The target is dihydrofolate reductase from Lactobacillaceae: MLSYVWAEDEKGAIGYQGRLPWHLPADLAHFKAKTMGHPMLMGRKTFESLPGLLPGRQHVVLSTRKLDLPAGVLQLKSEEEVSAWLKEQAGEVCVIGGSSLFALLADQVDKLEVTRIKGIFSADTYMPNLDWAAFALVKSEAHRADGKNKYDYVFETYLRKK

The starting binder is a nanobody, numbered sequentially along its chain rather than by an antibody scheme: QVQLQESGGGLVQAGGSLRLSCAASGRTISSYNMGWYRQAPGKERELVATISWYGKTNYADSVRGRFTIARDNAKNTVYLQMNSLNPEDTAVYYCNALRKGIYAPGEENYWGQGTQVTVSS

Predicted complex (target, then binder):
């Protein structure tokens, strides 16, 4: 199963200067819950923007450049290598970004785990247009802002239609 | 929460070499971007070299090819190998640990106390 896990604002913003455009602890916890125990497939810029290796999750980086990566990080060097590697995965694989990788695998993704954040933030990176008509909303959890989470947000799960 | 202690400074003749060490305690440095900065008398503190948590290095133009930064996460230590030293390298050298990025709860930035490097002609 191939899943996308990300958060976006009302304009589809997903990043700003190597950080998330917002601080939302509930989304950090949700991201951890959705990715824990699964391989994370990501582009080079997303990997470089992480605050270190995330515990309990295999890091898989797509880049055509030869990279000197930490022990335990897998590099895939082409779309063909990604396809071959995905065919060998028995469980769920989580794509966590960036926008180019989301666009690349859009026809193959089975499940969308998106956090909809209320607001419009300064951003330099945006989610690509997905064919939303190909997916059905199967779960929606709305949350209001609170003391630690300054924005309203919704956790949504979509599955690709048969 | 990260404490940084520099060592390995001292007096060296021009053309010589020194190896600085930065020992970290309190937390492993494996998730931190590490760096060396220096400050000469009457000057602003300036970047010398950085090494990202994933191992990518960057150097100031004035030291490129002469200095090498390296990290040893198992020993919780960062090194600066300084070769072909000249009097203009004379400064207090500071270790820095920085953590930021996506899915980080916030920015963390720590500095050591510094170690003096003096290069005589």
């Amino acid at each position: 199963m191939l899943s996308y896990v990300w958060a976006e604002d009302e304009k589809g913003a997903i990043g700003y200067q190597g950080r998330l455009p917002w601080h939302l602890p509930a989304d950090l916890a949700h991201f951890k819950a959705k990715t824990m125990g699964h391989p994370m497939l990501m582009g080079r810029k997303t990997f470089e923007s992480l605050p270190g290796l995330l515990p309990g999750r295999q890091h898989v980086v797509l880049s055509t450049r030869k990279l000197d990566l930490p022990a335990g990080v897998l590099q895939l060097k082409s779309e063909e290598e990604v396809s071959a590697w995905l065919k060998e995965q028995a469980g769920e694989v989580c794509v966590i970004g960036g926008s180019s990788l989301f666009a690349l695998l859009a026809d193959q993704v089975d499940k969308l785990e998106v956090t909809r954040i209320k607001g419009i933030f300064s951003a330099d990176t945006y989610m690509p247009n997905l064919d939303w008509a190909a997916f059905a909303l199967v779960k929606s959890e709305a949350h209001r802002a609170d003391g630690k989470n300054k924005y309203d947000y919704v956790f949504e799960t979509y599955l690709r239609k048969k | 929460q990260v404490q940084l202690q520099e060592s390995g400074g001292g007096l060296v003749q021009a053309g010589g070499s020194l190896r600085l060490s930065c020992a970290a305690s309190g937390r492993t440095i494996s998730s931190y971007n590490m760096g060396w900065y220096r400050q000469a008398p009457g000057k602003e503190r300036e970047l010398v070299a950085t090494i990202s948590w994933y191992g990518k290095t960057n150097y100031a133009d004035s030291v490129r090819g002469r200095f090498t930064i390296a990290r040893d996460n198992a020993k919780n230590t960062v090194y600066l190998q300084m070769n072909s030293l000249n009097p203009e390298d004379t400064a207090v050298y500071y270790c820095n640990a920085l953590r930021k990025g996506i899915y980080a709860p916030g920015e963390e930035n720590y500095w050591g106390q510094g170690t003096q490097v003096t290069v005589s002609s």

The site combines a hydrophobic patch, formed by target residues L20, L28 and F31, with a helix and loop running from F47 to L53. The nanobody's CDR3 places Y103 on the patch, I102 beside it, and R99 and A104 against target P51. From CDR2, W53 and Y54 gather around target F47. Every structure and binding outcome described here is a computational prediction, not a measurement.

## Round 1: K100F

The CDR3 edit K100F is predicted to improve binding. The lysine only grazes target R19, S49, L50 and P51, whereas phenylalanine rests against R19. Replacing a positive charge near an arginine with a flat ring may explain the gain. This design becomes the incumbent, the best so far and the base for further edits.

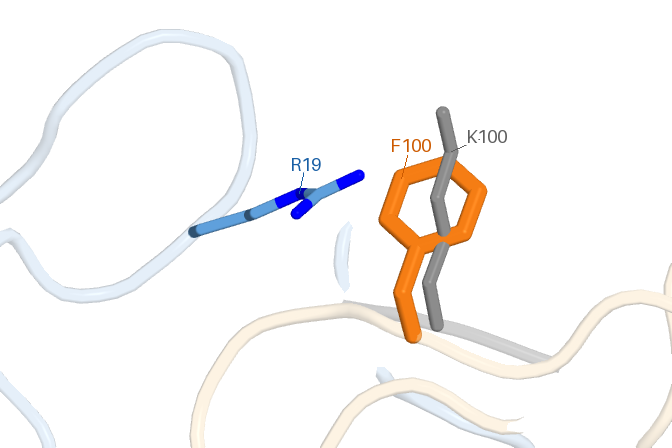
K100F beside target R19, with the old side chain in gray, the new one in orange and target residues in blue. Dashes in these pictures mark polar contacts in a single prediction; only those that persist from model to model count as bonds in the text.

## Round 2: I102R

Next comes I102R, which is predicted to be neutral. Both side chains contact target L20 and S49, and the backbone hydrogen bond to S49 survives. Arginine adds a hydrogen bond to the target's I14 backbone but gives up packing on R19 and L50, while binder Y103 picks up L50. Gains and losses plausibly cancel, and the incumbent stays.

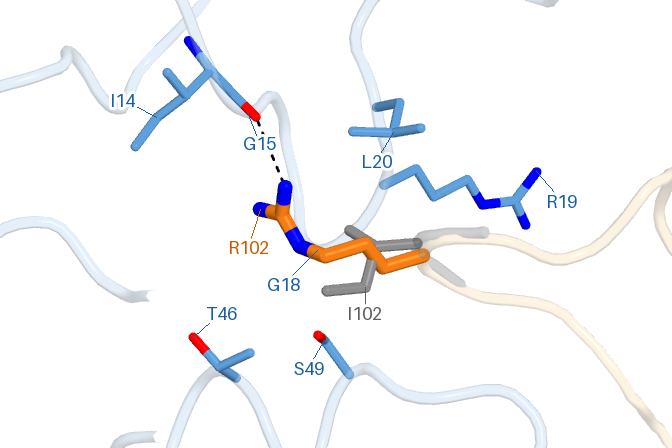
I102R among target I14, G18, R19, L20 and S49.

## Round 3: F100K, I102R and A104Y

Together, F100K, I102R and A104Y are predicted to be beneficial. The restored lysine only brushes target R19, R102 again reaches the backbone of target I14, and Y103 again gains target L50. Y104 lies against target P51, as alanine did.

A ring offers proline more surface than a methyl group does, so tyrosine is a plausible contributor, but this round does not isolate it. All three edits carry forward.

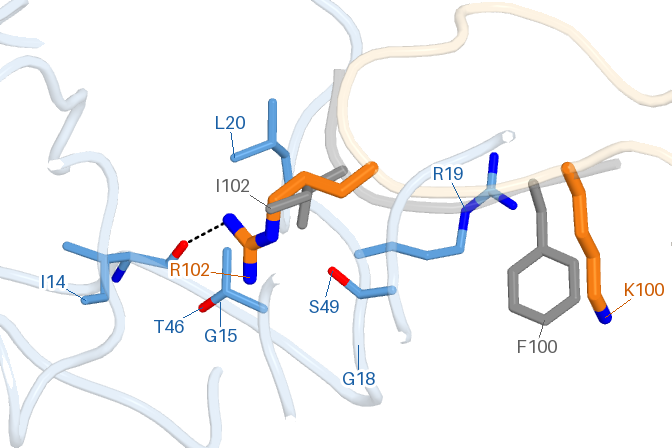
I102R and F100K near target I14, R19, L20 and S49.

## Round 4: Y54W, R99N and P105Y

The combination of Y54W, R99N and P105Y leaves predicted binding about the same. W54 keeps the contacts with target F47, E48 and P70, and N99 preserves the hydrogen bond that R99 now makes to the target's P51 backbone. Where P105 met only target L28, tyrosine also reaches L20 and H23 through P25, and CDR3 gains backbone hydrogen bonds to target G18 and R19.

The contacts do not explain why this larger interface brings no benefit. None of the edits is kept.

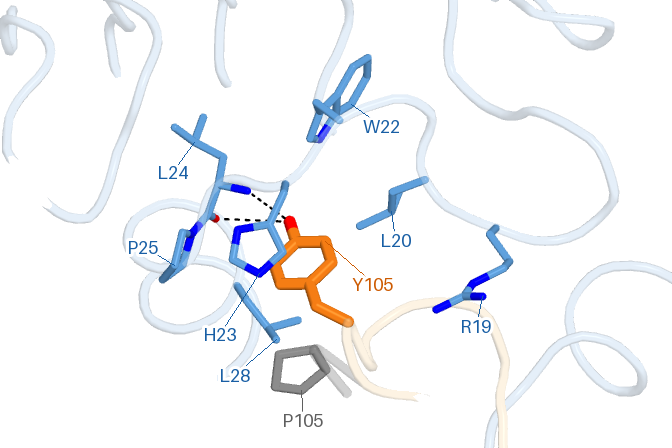
P105Y with target R19, L20, W22 through P25, and L28.

## Round 5: Y103G

Y103G is predicted to impair binding severely. In the incumbent, this tyrosine sits among target L20, L28, F31 and L50. With glycine, the nanobody can no longer be placed with confidence. The ring probably anchors CDR3 by covering these hydrophobic side chains, and Y103 is retained.

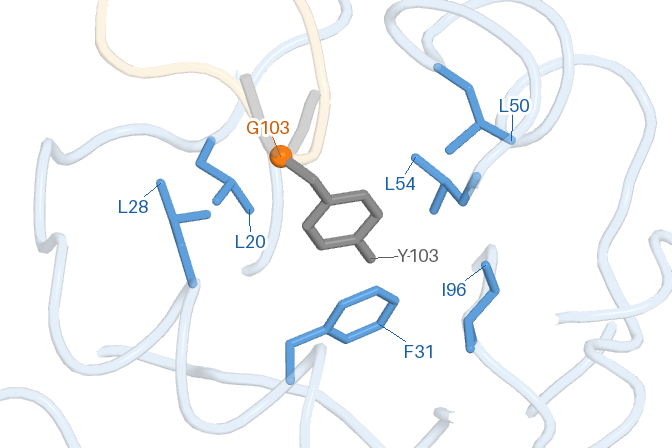
Y103G amid target L20, L28, F31, L50, L54 and I96.

## Round 6: Y104G

One position along, Y104G is predicted to be strongly deleterious. Tyrosine leans on target P51, while glycine makes only glancing contact with P51 and L28. Binder R99 trades its hydrogen bond to target P51 for simple packing, and binder P105 loses target L28. This suggests that Y104 also helps hold the loop in shape, which flexible glycine would do poorly. The incumbent stands.

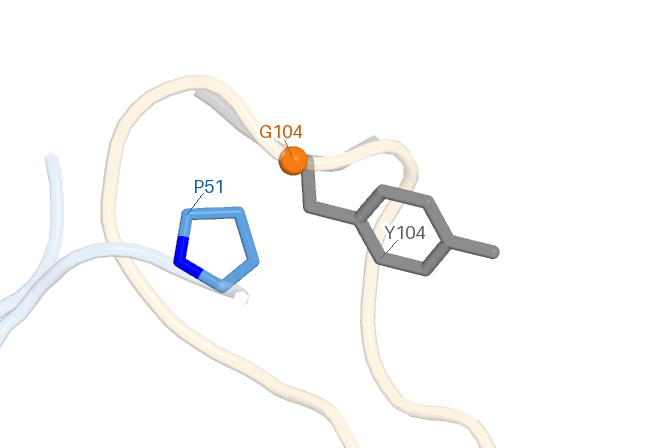
Y104G next to target P51.

## Round 7: Y54V, Y103L and Y104T

Making Y54V, Y103L and Y104T at once is predicted to impair binding greatly. The edits remove rings from target F47, the hydrophobic patch and P51, respectively, and no reliable pose emerges. Smaller side chains may fail to span these surfaces, though the loss cannot be assigned to any one edit. The tyrosines stay.

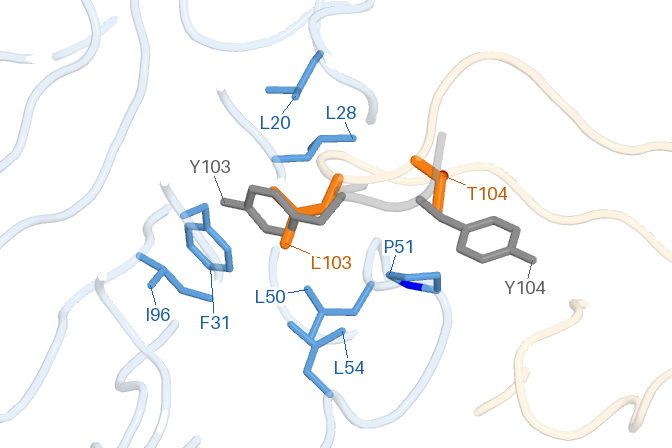
Y103L and Y104T with target L20, L28, F31, L50 and P51.

## Round 8: K56S, R102I and Y104E

The set K56S, R102I and Y104E is predicted to be highly deleterious. K56, in CDR2, has no consistent target partner in the incumbent, whereas R102 bonds to target I14 and Y104 covers target P51. The variant's placement is too uncertain to read new contacts.

Isoleucine was tolerated at 102 earlier, so suspicion falls on putting a charged glutamate against proline, but that remains an inference. The edits are dropped.

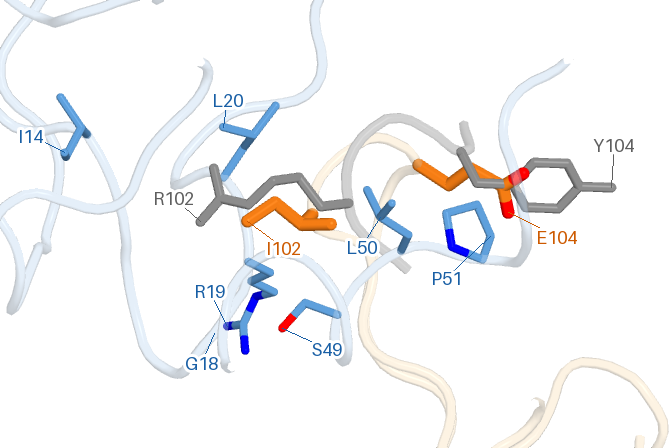
R102I and Y104E near target I14, L20, S49 and P51.

## Round 9: S31E, R99K and R102S

With S31E, R99K and R102S, binding is predicted to be sharply impaired. Beforehand, S31 in CDR1 skims target P51 and G52, and the arginines bond to the target backbone at P51 and I14. Afterward, there is no dependable model of the complex. Serine is probably too short to replace R102, although either other edit could contribute. The incumbent is unchanged.

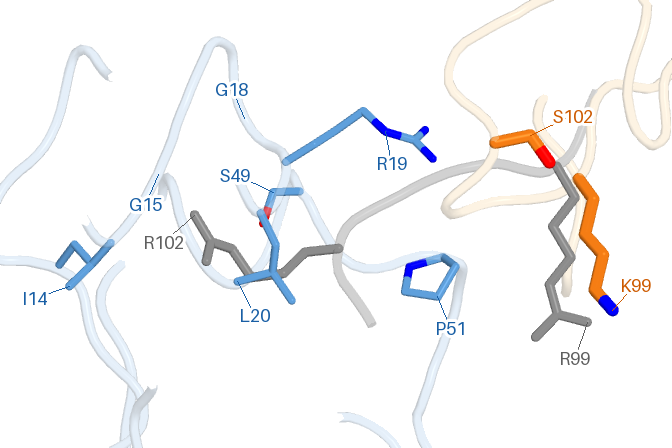
R102S and R99K, laid onto the earlier design's pose, near target I14, L20, S49 and P51.

## Round 10: P105Y

On its own, P105Y is predicted to improve binding. Proline touches target L28, while tyrosine spreads across L20, W22, H23, L24, P25 and L28 and hydrogen bonds to the L24 backbone. The binder backbone at 105 and 106 also bonds to target R19.

The ring appears to fill a surface that proline leaves open. In hindsight, Y54W, R99N or both probably offset this benefit in round 4. P105Y joins the incumbent.

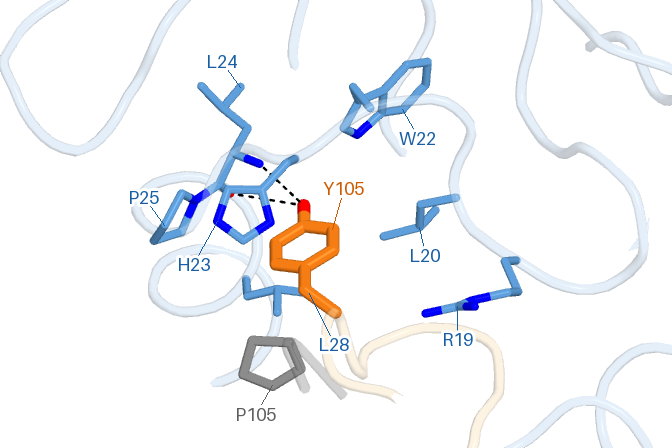
P105Y against target R19, L20, W22 through P25, and L28.

## Round 11: Y105T

Y105T is predicted to be deleterious. Of the tyrosine's broad footprint, threonine keeps only target H23 and L28, and the hydrogen bonds from binder 105 and 106 disappear. A hydroxyl on a short side chain seems a poor substitute for one on a long ring, so Y105 remains.

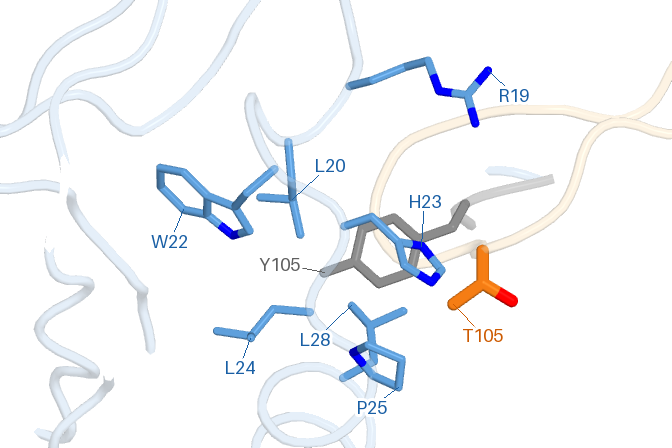
Y105T with target R19, L20, H23, L24 and L28.

## Round 12: Y54F, G101M and Y105M

Combining Y54F, G101M and Y105M is predicted to impair binding heavily. Position 54 loses its hydroxyl near target E48, position 101 gains bulk near target G18 and S49, and position 105 loses the ring that lay along target W22 through P25. With no trustworthy pose, these effects cannot be separated, and none of the edits carries forward.

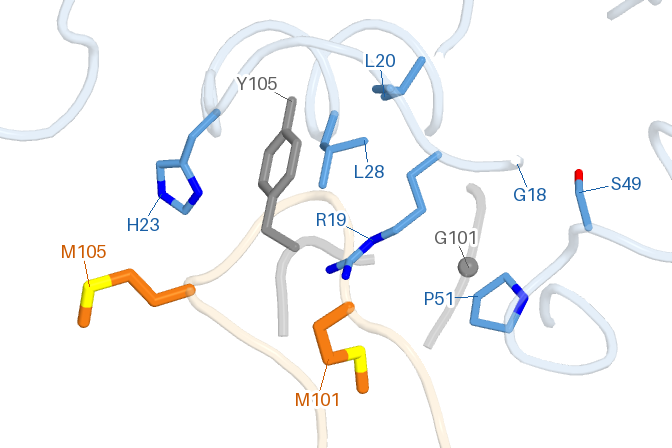
Y105M and G101M, laid onto the earlier design's pose, near target G18, R19, H23, L28 and S49.

## Round 13: Y103D

The single edit Y103D is predicted to be severely deleterious. Tyrosine contacts target L20, L28, F31 and L50, and by now also hydrogen bonds to the I96 backbone. Aspartate leaves all of these for a contact and hydrogen bond with target H23.

Binder R99 and R102 lose their bonds to target P51, I14 and S49, and binder K100 ends up against the like charge of target R19. Burying a carboxylate is costly, which probably drives the rearrangement. The incumbent keeps Y103.

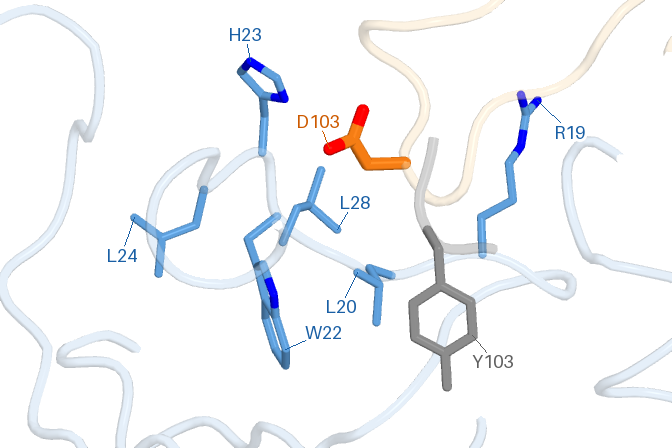
Y103D, with the old binder laid onto the new pose, near target R19, L20, H23 and L28.

## Round 14: G101H

G101H is predicted to impair binding drastically. Glycine sits lightly against target G18, R19, S49 and P51, and the histidine variant finds no convincing placement. There may be no room for a side chain, or the loop may need a backbone shape that glycine adopts easily. Either reading fits round 12, which included G101M. Glycine stays.

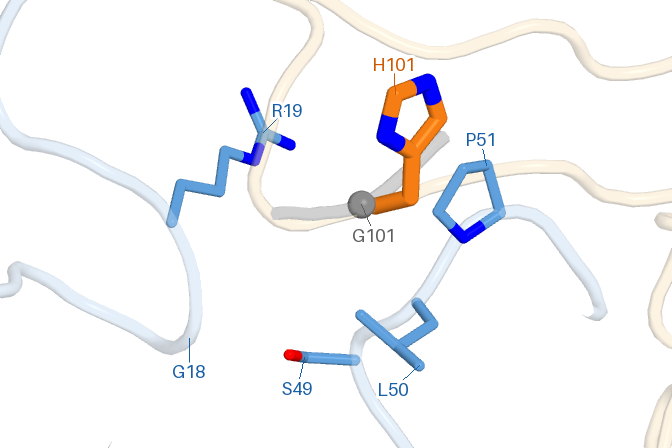
G101H among target G18, R19, S49, L50 and P51.

## Round 15: W53V, Y104I and Y105V

As a group, W53V, Y104I and Y105V are predicted to be strongly deleterious. W53 normally lies across target F47, L50, G52 and L53 and bonds to the L50 backbone, while the tyrosines cover target P51 and the stretch around H23. The variant's pose is unresolved. Short, branched side chains probably lack the rings' reach, though each edit's share is unknown. The incumbent holds.

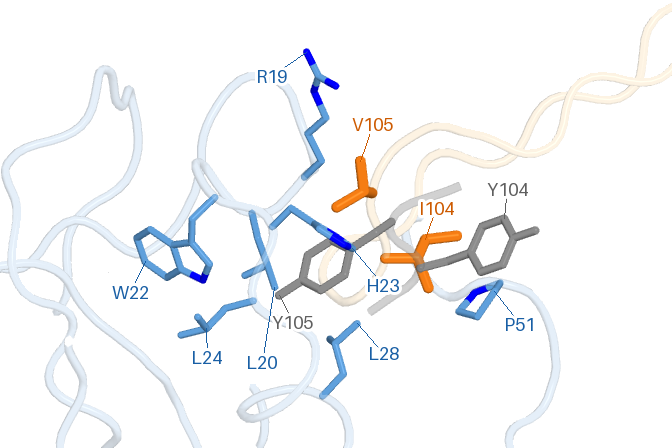
Y105V and Y104I with target L20, W22, H23, L28 and P51.

## The final design

The best design is the incumbent from round 10. It differs from the start by I102R, A104Y and P105Y, which together are predicted to improve binding greatly.

Its sequence is: QVQLQESGGGLVQAGGSLRLSCAASGRTISSYNMGWYRQAPGKERELVATISWYGKTNYADSVRGRFTIARDNAKNTVYLQMNSLNPEDTAVYYCNALRKGRYYYGEENYWGQGTQVTVSS

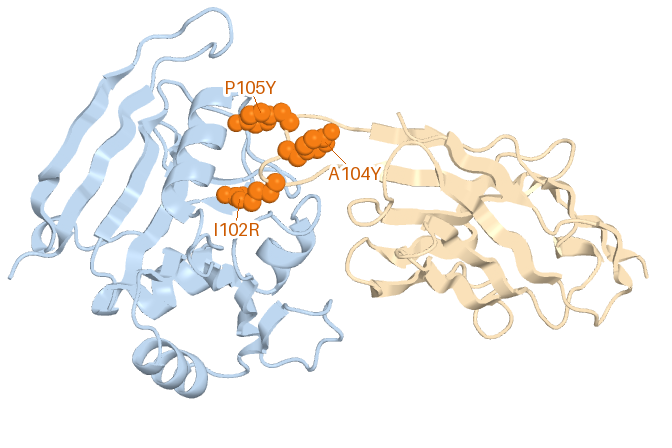
The whole final complex, with the target in pale blue, the binder in pale orange and the side chains changed by I102R, A104Y and P105Y as orange spheres.

## What this target wants

The predictions favor a run of tyrosines in CDR3: Y103 on the target's hydrophobic patch, Y104 against target P51, and Y105 along target W22 through P25. Each is supported by an edit made alone. Just before them, position 101 favors glycine, while 102 accepts isoleucine or arginine in the one direct comparison, with either keeping the backbone bond to target S49.

In the final model, binder W53 and Y54 cover the surface around target F47, R99 bonds to the target's P51 backbone, and E107 forms a salt bridge with target R19. None of these was tested alone, so their requirements are less certain. Phenylalanine at 100 is predicted to help in the starting design, though the final one does without it.

The predictions argue against shrinking the CDR3 tyrosines, putting a negative charge on the hydrophobic patch, or adding bulk at 101. They favor broad aromatic packing, supported by hydrogen bonds to the target's backbone.